Student: Which surface of the target does this minibinder cover?

Tutor: A largely helical, strongly acidic face of a CdiI immunity protein domain-containing protein from Bacillales, along with neighbouring loops. All the structures and binding changes we discuss are computed predictions, not observations.

Student: The target's sequence is: MYNSYDYLEELEDFLGGTFHQDIGSPEQALNEFINEVSKECLLSTIKDCEKFLNSNLTKQEKESFIQNNAEVYFPAIELTPLQWLNKLVQQMKEAVKTK

The starting binder, our first lead, is: SAERELIEELAEQAKPIESKEDVAILRSSLRRLFGSGFRIAGRRELTPEEKEEKFERKIASFLDQELKSPEARAAFAAIAEAGRERMLAVIRSQ

A model of the two together, with the target as the first chain:
Amino acid sequence: MYNSYDYLEELEDFLGGTFHQDIGSPEQALNEFINEVSKECLLSTIKDCEKFLNSNLTKQEKESFIQNNAEVYFPAIELTPLQWLNKLVQQMKEAVKTK
Amino acid sequence: SAERELIEELAEQAKPIESKEDVAILRSSLRRLFGSGFRIAGRRELTPEEKEEKFERKIASFLDQELKSPEARAAFAAIAEAGRERMLAVIRSQ
Repeated sequence: MYNSYDYLEELEDFLGGTFHQDIGSPEQALNEFINEVSKECLLSTIKDCEKFLNSNLTKQEKESFIQNNAEVYFPAIELTPLQWLNKLVQQMKEAVKTK
Repeated sequence: SAERELIEELAEQAKPIESKEDVAILRSSLRRLFGSGFRIAGRRELTPEEKEEKFERKIASFLDQELKSPEARAAFAAIAEAGRERMLAVIRSQ
């Protein structure tokens, strides 16, 4: 947490910054993020994602948040936004083990 | 878009003096910076002052923590300094 903003701003920044309109694929975009950032940043991102996933927001609120902030067409990857974010978290947790 | 054009101009300016790896990281970092969004945070619009404050905060975060190597940080710092006013102009126009 950097100031008066909560972890949702950090999560918005991660989603919008990583999965922007000029990416080749969501998987490639995530791999670039993982390779570019420090271990501390990756751990912080995981923490923010998990806090969001465990929050008391409704399923609809969580899916809308993800859809509104990531430039991903979910039907094309055959995942719901929540399934996708959970998959991202697992991928990042695996990657942090070797950073 | 104005963001995309600026990012590519800054990356082109870095090519003669930075490694291919550092130019790639620079381009990716600038896209992440602009992808952070400076018009809206959450469900509210940012004032011009909040936009500039967020810009400075994100620059500092990239330099202090987010980028993994001193070389990447140095390349980013040089371009952020050289392109500061142009980046702020793009951010303010959002």

Is binding worse or better with binder substitutions serine 36 to threonine, arginine 57 to glutamine, glutamate 66 to histidine and leucine 67 to arginine?

Tutor: Worse, by prediction. In the lead, Ser36 rests on target Asp13, Arg57 pairs with target Glu9, and loop residues Glu66 and Leu67 lie by target Ser38. The variant cannot be placed reliably. Losing a charge pair may hurt, but no single substitution can be blamed.

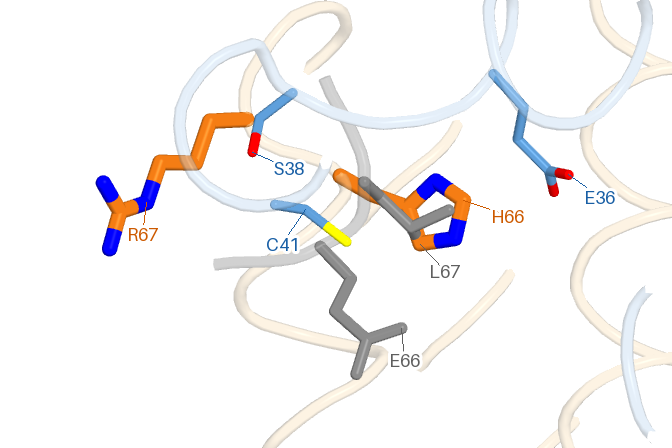
Glutamate 66 to histidine and leucine 67 to arginine, overlaid on the lead's pose, with old side chains gray, new ones orange, and target Glu36, Ser38 and Cys41 blue. Each close-up shows one of several predicted models, with close polar atoms joined by dashes; the text follows the consensus of the predictions, so the two can differ.

Student: Is isoleucine 25 to alanine likely to gain or lose affinity?

Tutor: It is predicted to lose affinity. Ile25, in the binder's second helix, only grazes target Glu36, and the variant's placement is uncertain, so the contacts explain little.

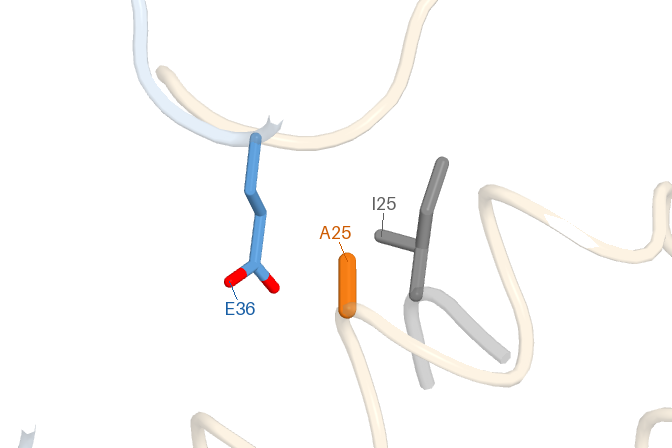
Isoleucine 25 to alanine, overlaid on the lead's pose near target Glu36.

Student: How does isoleucine 59 to leucine change binding?

Tutor: It sharply erodes predicted binding, leaving no dependable pose. Ile59, in the third helix, has no lasting target contact. Its shape may matter to the binder's own packing.

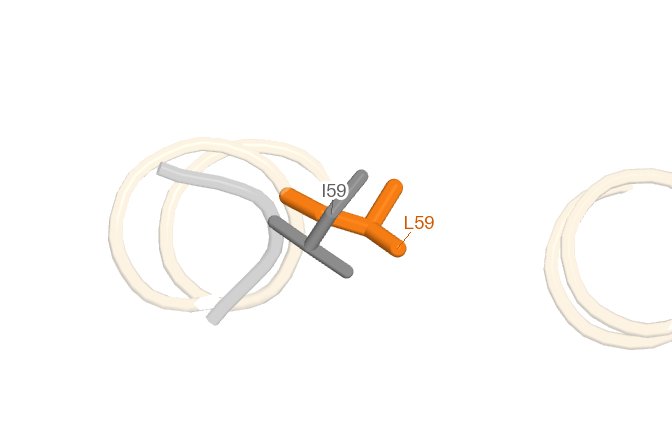
Isoleucine 59 to leucine, overlaid on the lead's pose, with no target residue close enough to draw.

Student: Is binding worse or better with arginine 32 to leucine?

Tutor: Far worse, as modelled. From the second helix, Arg32 lies against target Gly17 and forms a salt bridge with target Glu36. The variant has no clear pose, plausibly because leucine lacks both the reach and the charge.

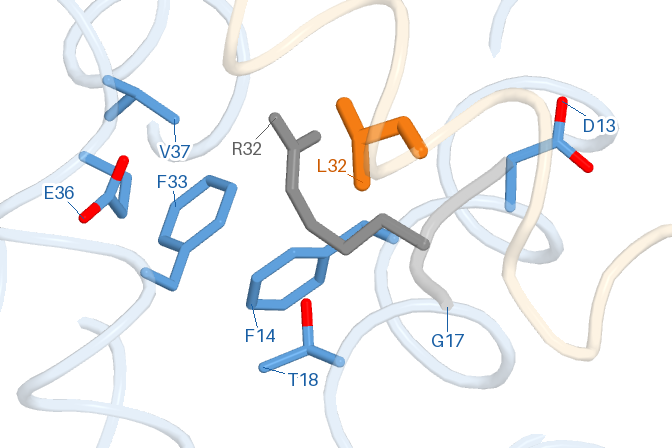
Arginine 32 to leucine, with target residues including Gly17, Thr18, Phe33 and Glu36.

Student: Should serine 28 to alanine gain or lose affinity?

Tutor: A loss is expected. Ser28, also in the second helix, hydrogen-bonds to target Glu36. Alanine removes the hydroxyl responsible, which may be why the variant finds no convincing fit.

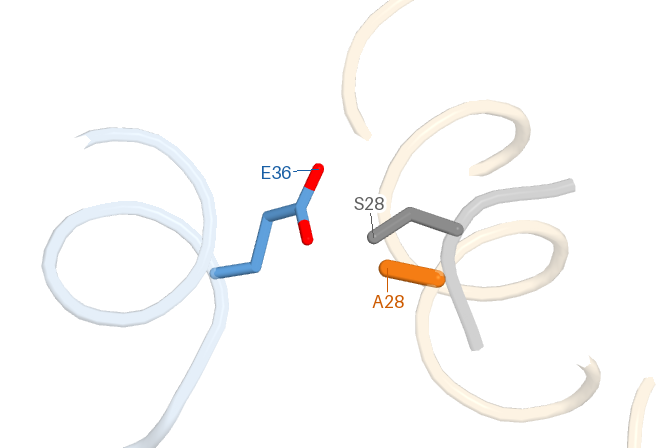
Serine 28 to alanine, beside target Glu36.

Student: What does alanine 41 to lysine do to binding?

Tutor: It leaves predicted binding about as is, so the lead stays. Late in the second helix, Ala41 brushes target Glu9 and Glu12, while lysine brushes only the former. A positive charge near acids apparently adds little unless it pairs with them.

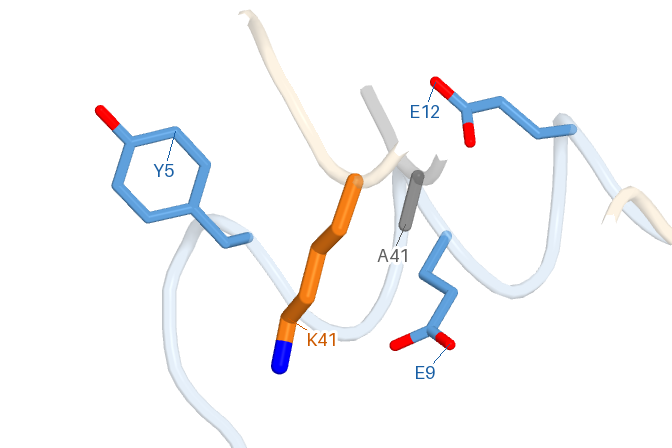
Alanine 41 to lysine, with target Tyr5, Glu9 and Glu12.

Student: Is leucine 67 to methionine worse or better?

Tutor: Predicted binding is worse. The binder's loop residue Leu67 only skims target Glu36 and Ser38, and the variant's pose is unresolved, so the contacts offer no clear cause.

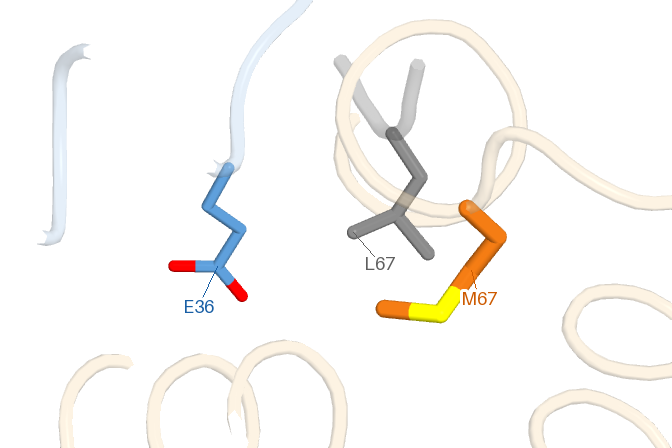
Leucine 67 to methionine, overlaid on the lead's pose near target Glu36.

Student: Would lysine 68 to valine gain or lose affinity?

Tutor: It is predicted to lose a great deal. In the binder's loop, Lys68 lies against target Asn35 and Glu36 and hydrogen-bonds to both backbones. The variant has no trustworthy pose. Short, branched valine may lose that packing and disturb the backbone pairing.

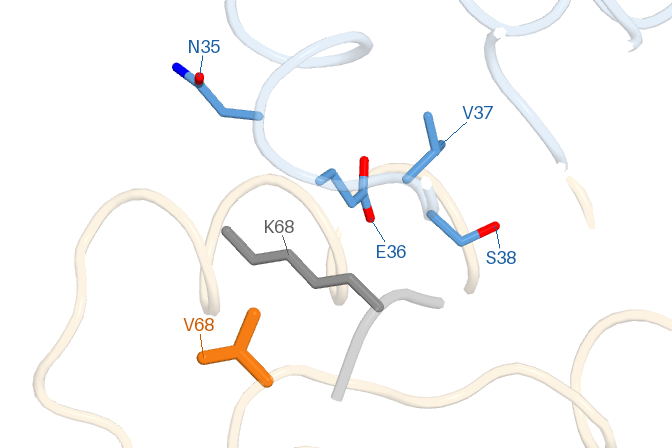
Lysine 68 to valine, overlaid on the lead's pose by target Asn35, Glu36, Val37 and Ser38.

Student: How does binding change with arginine 4 to valine, glycine 42 to serine, glutamine 65 to leucine and lysine 68 to leucine?

Tutor: Together they erode predicted binding. The first helix loses Arg4's salt bridge to target Asp22, and binder positions 42, 65 and 68 lose hydrogen bonds to target Glu12, Ser38, Asn35 and Glu36. The pose shifts, creating bonds to target Glu10 and Asp13 that apparently do not compensate.

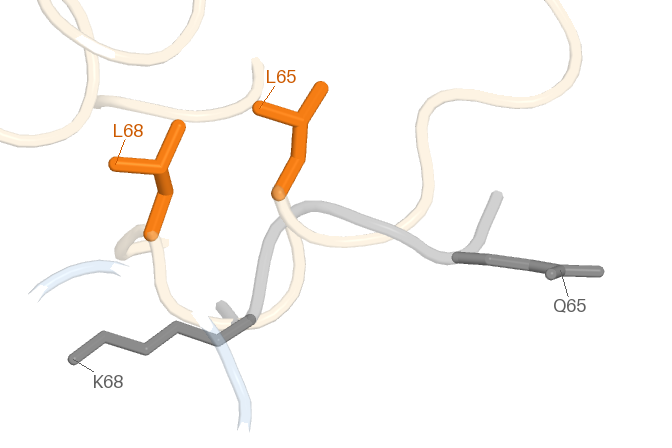
Lysine 68 to leucine and glutamine 65 to leucine, with the old binder overlaid on the new pose and no target residue close enough to draw.

Student: Is binding worse or better with glutamate 45 to tyrosine?

Tutor: Better, by prediction, and this becomes the current lead. Glu45, in the loop after the second helix, has no stable partner, whereas tyrosine hydrogen-bonds to target Glu9. Shedding a negative charge near this acidic face may also help. The pose shifts: binder Ser36 now hydrogen-bonds to target Asp13, and binder Arg39 settles against target Glu12 and Asp13. Salt bridges from binder Lys54 to target Asp13 and binder Arg57 to target Glu9 are lost.

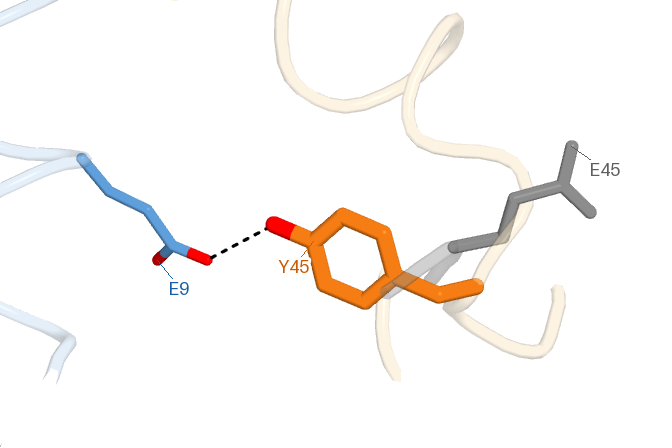
Glutamate 45 to tyrosine near target Glu9, with the old binder overlaid on the new pose.

Student: On that lead, is lysine 58 to methionine likely to gain or lose affinity?

Tutor: A large loss is predicted. From the third helix, Lys58 bridges target Glu10 and Asp13. Methionine is similarly long but neutral, and the variant has no reliable pose, suggesting that the charge matters.

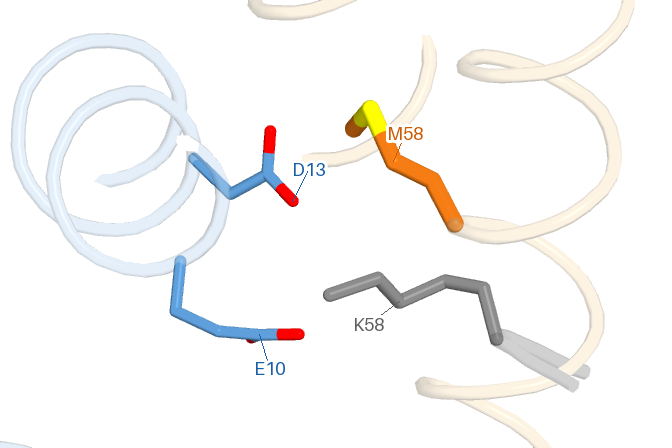
Lysine 58 to methionine, with target Glu10 and Asp13.

Student: How does serine 36 to alanine change binding?

Tutor: It boosts predicted binding and joins Tyr45 in the current lead. This second-helix position trades a hydrogen bond with target Asp13 for packing against it. Alanine favors helices, and the bond may have been worth little in competition with water.

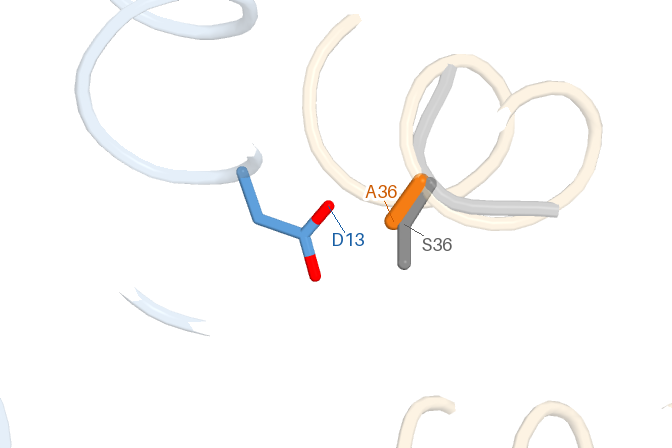
Serine 36 to alanine, beside target Asp13.

Student: Is binding worse or better with serine 29 to threonine, arginine 32 to tyrosine, lysine 54 to valine and leucine 67 to alanine?

Tutor: Far worse in the prediction, with no settled pose. In the lead, Ser29 and Arg32 bond to target Glu36, Leu67 grazes it, and Lys54 pairs with target Asp6 and Glu9. Removing two paired positive charges is a plausible cause, though the effects cannot be separated.

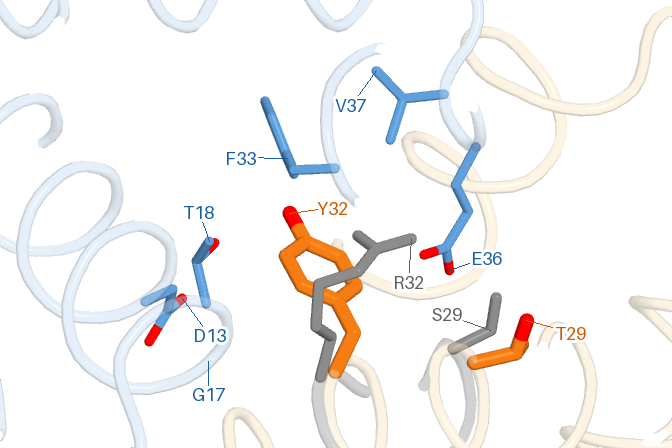
Arginine 32 to tyrosine and serine 29 to threonine, overlaid on the lead's pose near target Gly17, Thr18, Phe33 and Glu36.

Student: Would affinity rise or fall with arginine 4 to glutamine, serine 29 to glutamate, glutamate 50 to phenylalanine and glutamine 65 to tyrosine?

Tutor: It is expected to fall steeply. The lead's Arg4 pairs with target Asp22, Ser29 bonds to target Glu36, Glu50 skims target Tyr2, and Gln65 meets target Ser38 and Glu40. The new glutamate could repel target Glu36, but with four substitutions and an uncertain pose, that remains a guess.

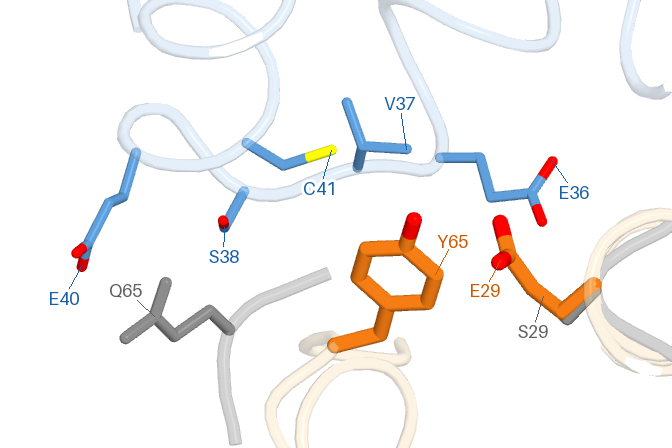
Glutamine 65 to tyrosine and serine 29 to glutamate, overlaid on the lead's pose near target Glu36, Ser38 and Glu40.

Student: What happens to binding with isoleucine 25 to valine, lysine 54 to aspartate, glutamine 65 to asparagine and glutamate 66 to methionine?

Tutor: Modelled binding erodes severely. Binder Val25 still rests on target Glu36, and binder Asn65 takes over contacts with target Ser38 and Cys41 that position 66 gives up. In the third helix, however, Asp54 replaces salt bridges with a negative charge beside target Glu9. That repulsion is a likely contributor, though it is not isolated. Binder Lys68 also loses its bond to target Asn35.

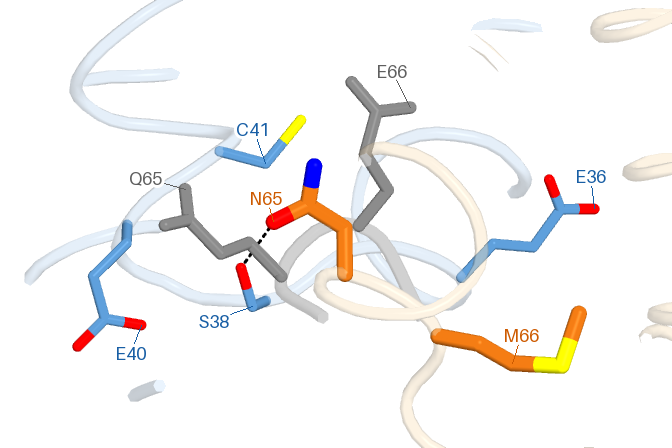
Glutamine 65 to asparagine and glutamate 66 to methionine, with target Glu36, Ser38, Glu40 and Cys41.

Student: Is binding worse or better with isoleucine 25 to alanine, serine 61 to lysine, leucine 63 to isoleucine and glutamate 66 to glutamine?

Tutor: Better, as computed, and all four carry forward. In the third helix, Lys61 gains a hydrogen bond to target Ser44, while position 63 still has no steady partner. Binder Gln66 keeps the backbone bond to target Ser38, shedding a negative charge and its packing against target Cys41. Binder Arg32 gains a hold on target Thr18. Binder Ala25 still rests on target Glu36; it is unfavorable alone in the starting design, so it may be tolerated or outweighed here. The more positive charge plausibly helps, but credit belongs to the set.

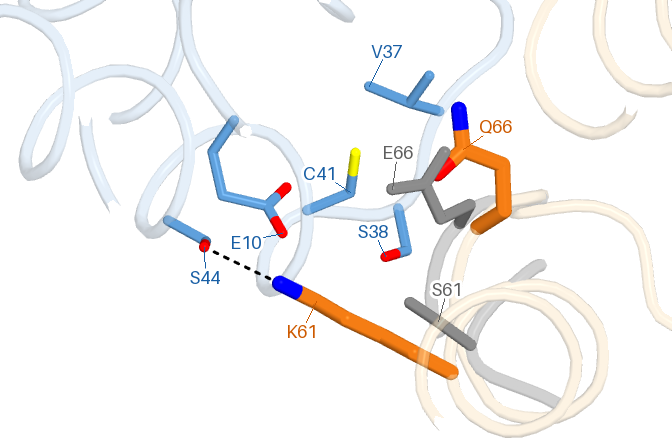
Glutamate 66 to glutamine and serine 61 to lysine, with target residues including Ser38, Cys41 and Ser44.

Student: Which design is best overall?

Tutor: That one, with predicted binding far better than the start. It carries Ala25, Ala36, Tyr45, Lys61, Ile63 and Gln66.

Its sequence is: SAERELIEELAEQAKPIESKEDVAALRSSLRRLFGAGFRIAGRRYLTPEEKEEKFERKIAKFIDQQLKSPEARAAFAAIAEAGRERMLAVIRSQ

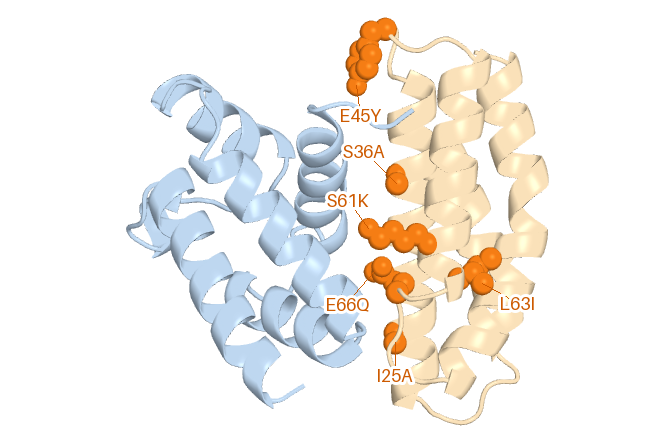
The whole final complex, with the target pale blue, the binder pale orange and side chains that differ from the start as orange spheres.

Student: What does this target want from a binder?

Tutor: The predictions favor long, positive side chains that pair directly with its acids: binder Arg39, Arg43, Lys54 and Lys58 against target Asp6, Glu9, Glu10, Glu12 and Asp13. They also favor binder Arg32 reaching target Gly17 and Thr18, hydroxyls on binder Ser28 and Tyr45 for target Glu36 and Glu9, and a small alanine at binder position 36. The binder's loop should keep its backbone bonds from positions 65, 66 and 68 to target Ser38 and Glu36, with lysine preferred at 68.

They argue against making Arg32, Lys58 or Lys68 of the binder hydrophobic and, less directly, against placing acids beside the target's own. Binder Ile59 and Leu67 also deserve caution: they scarcely meet the target, yet even conservative substitutions there weaken predicted binding.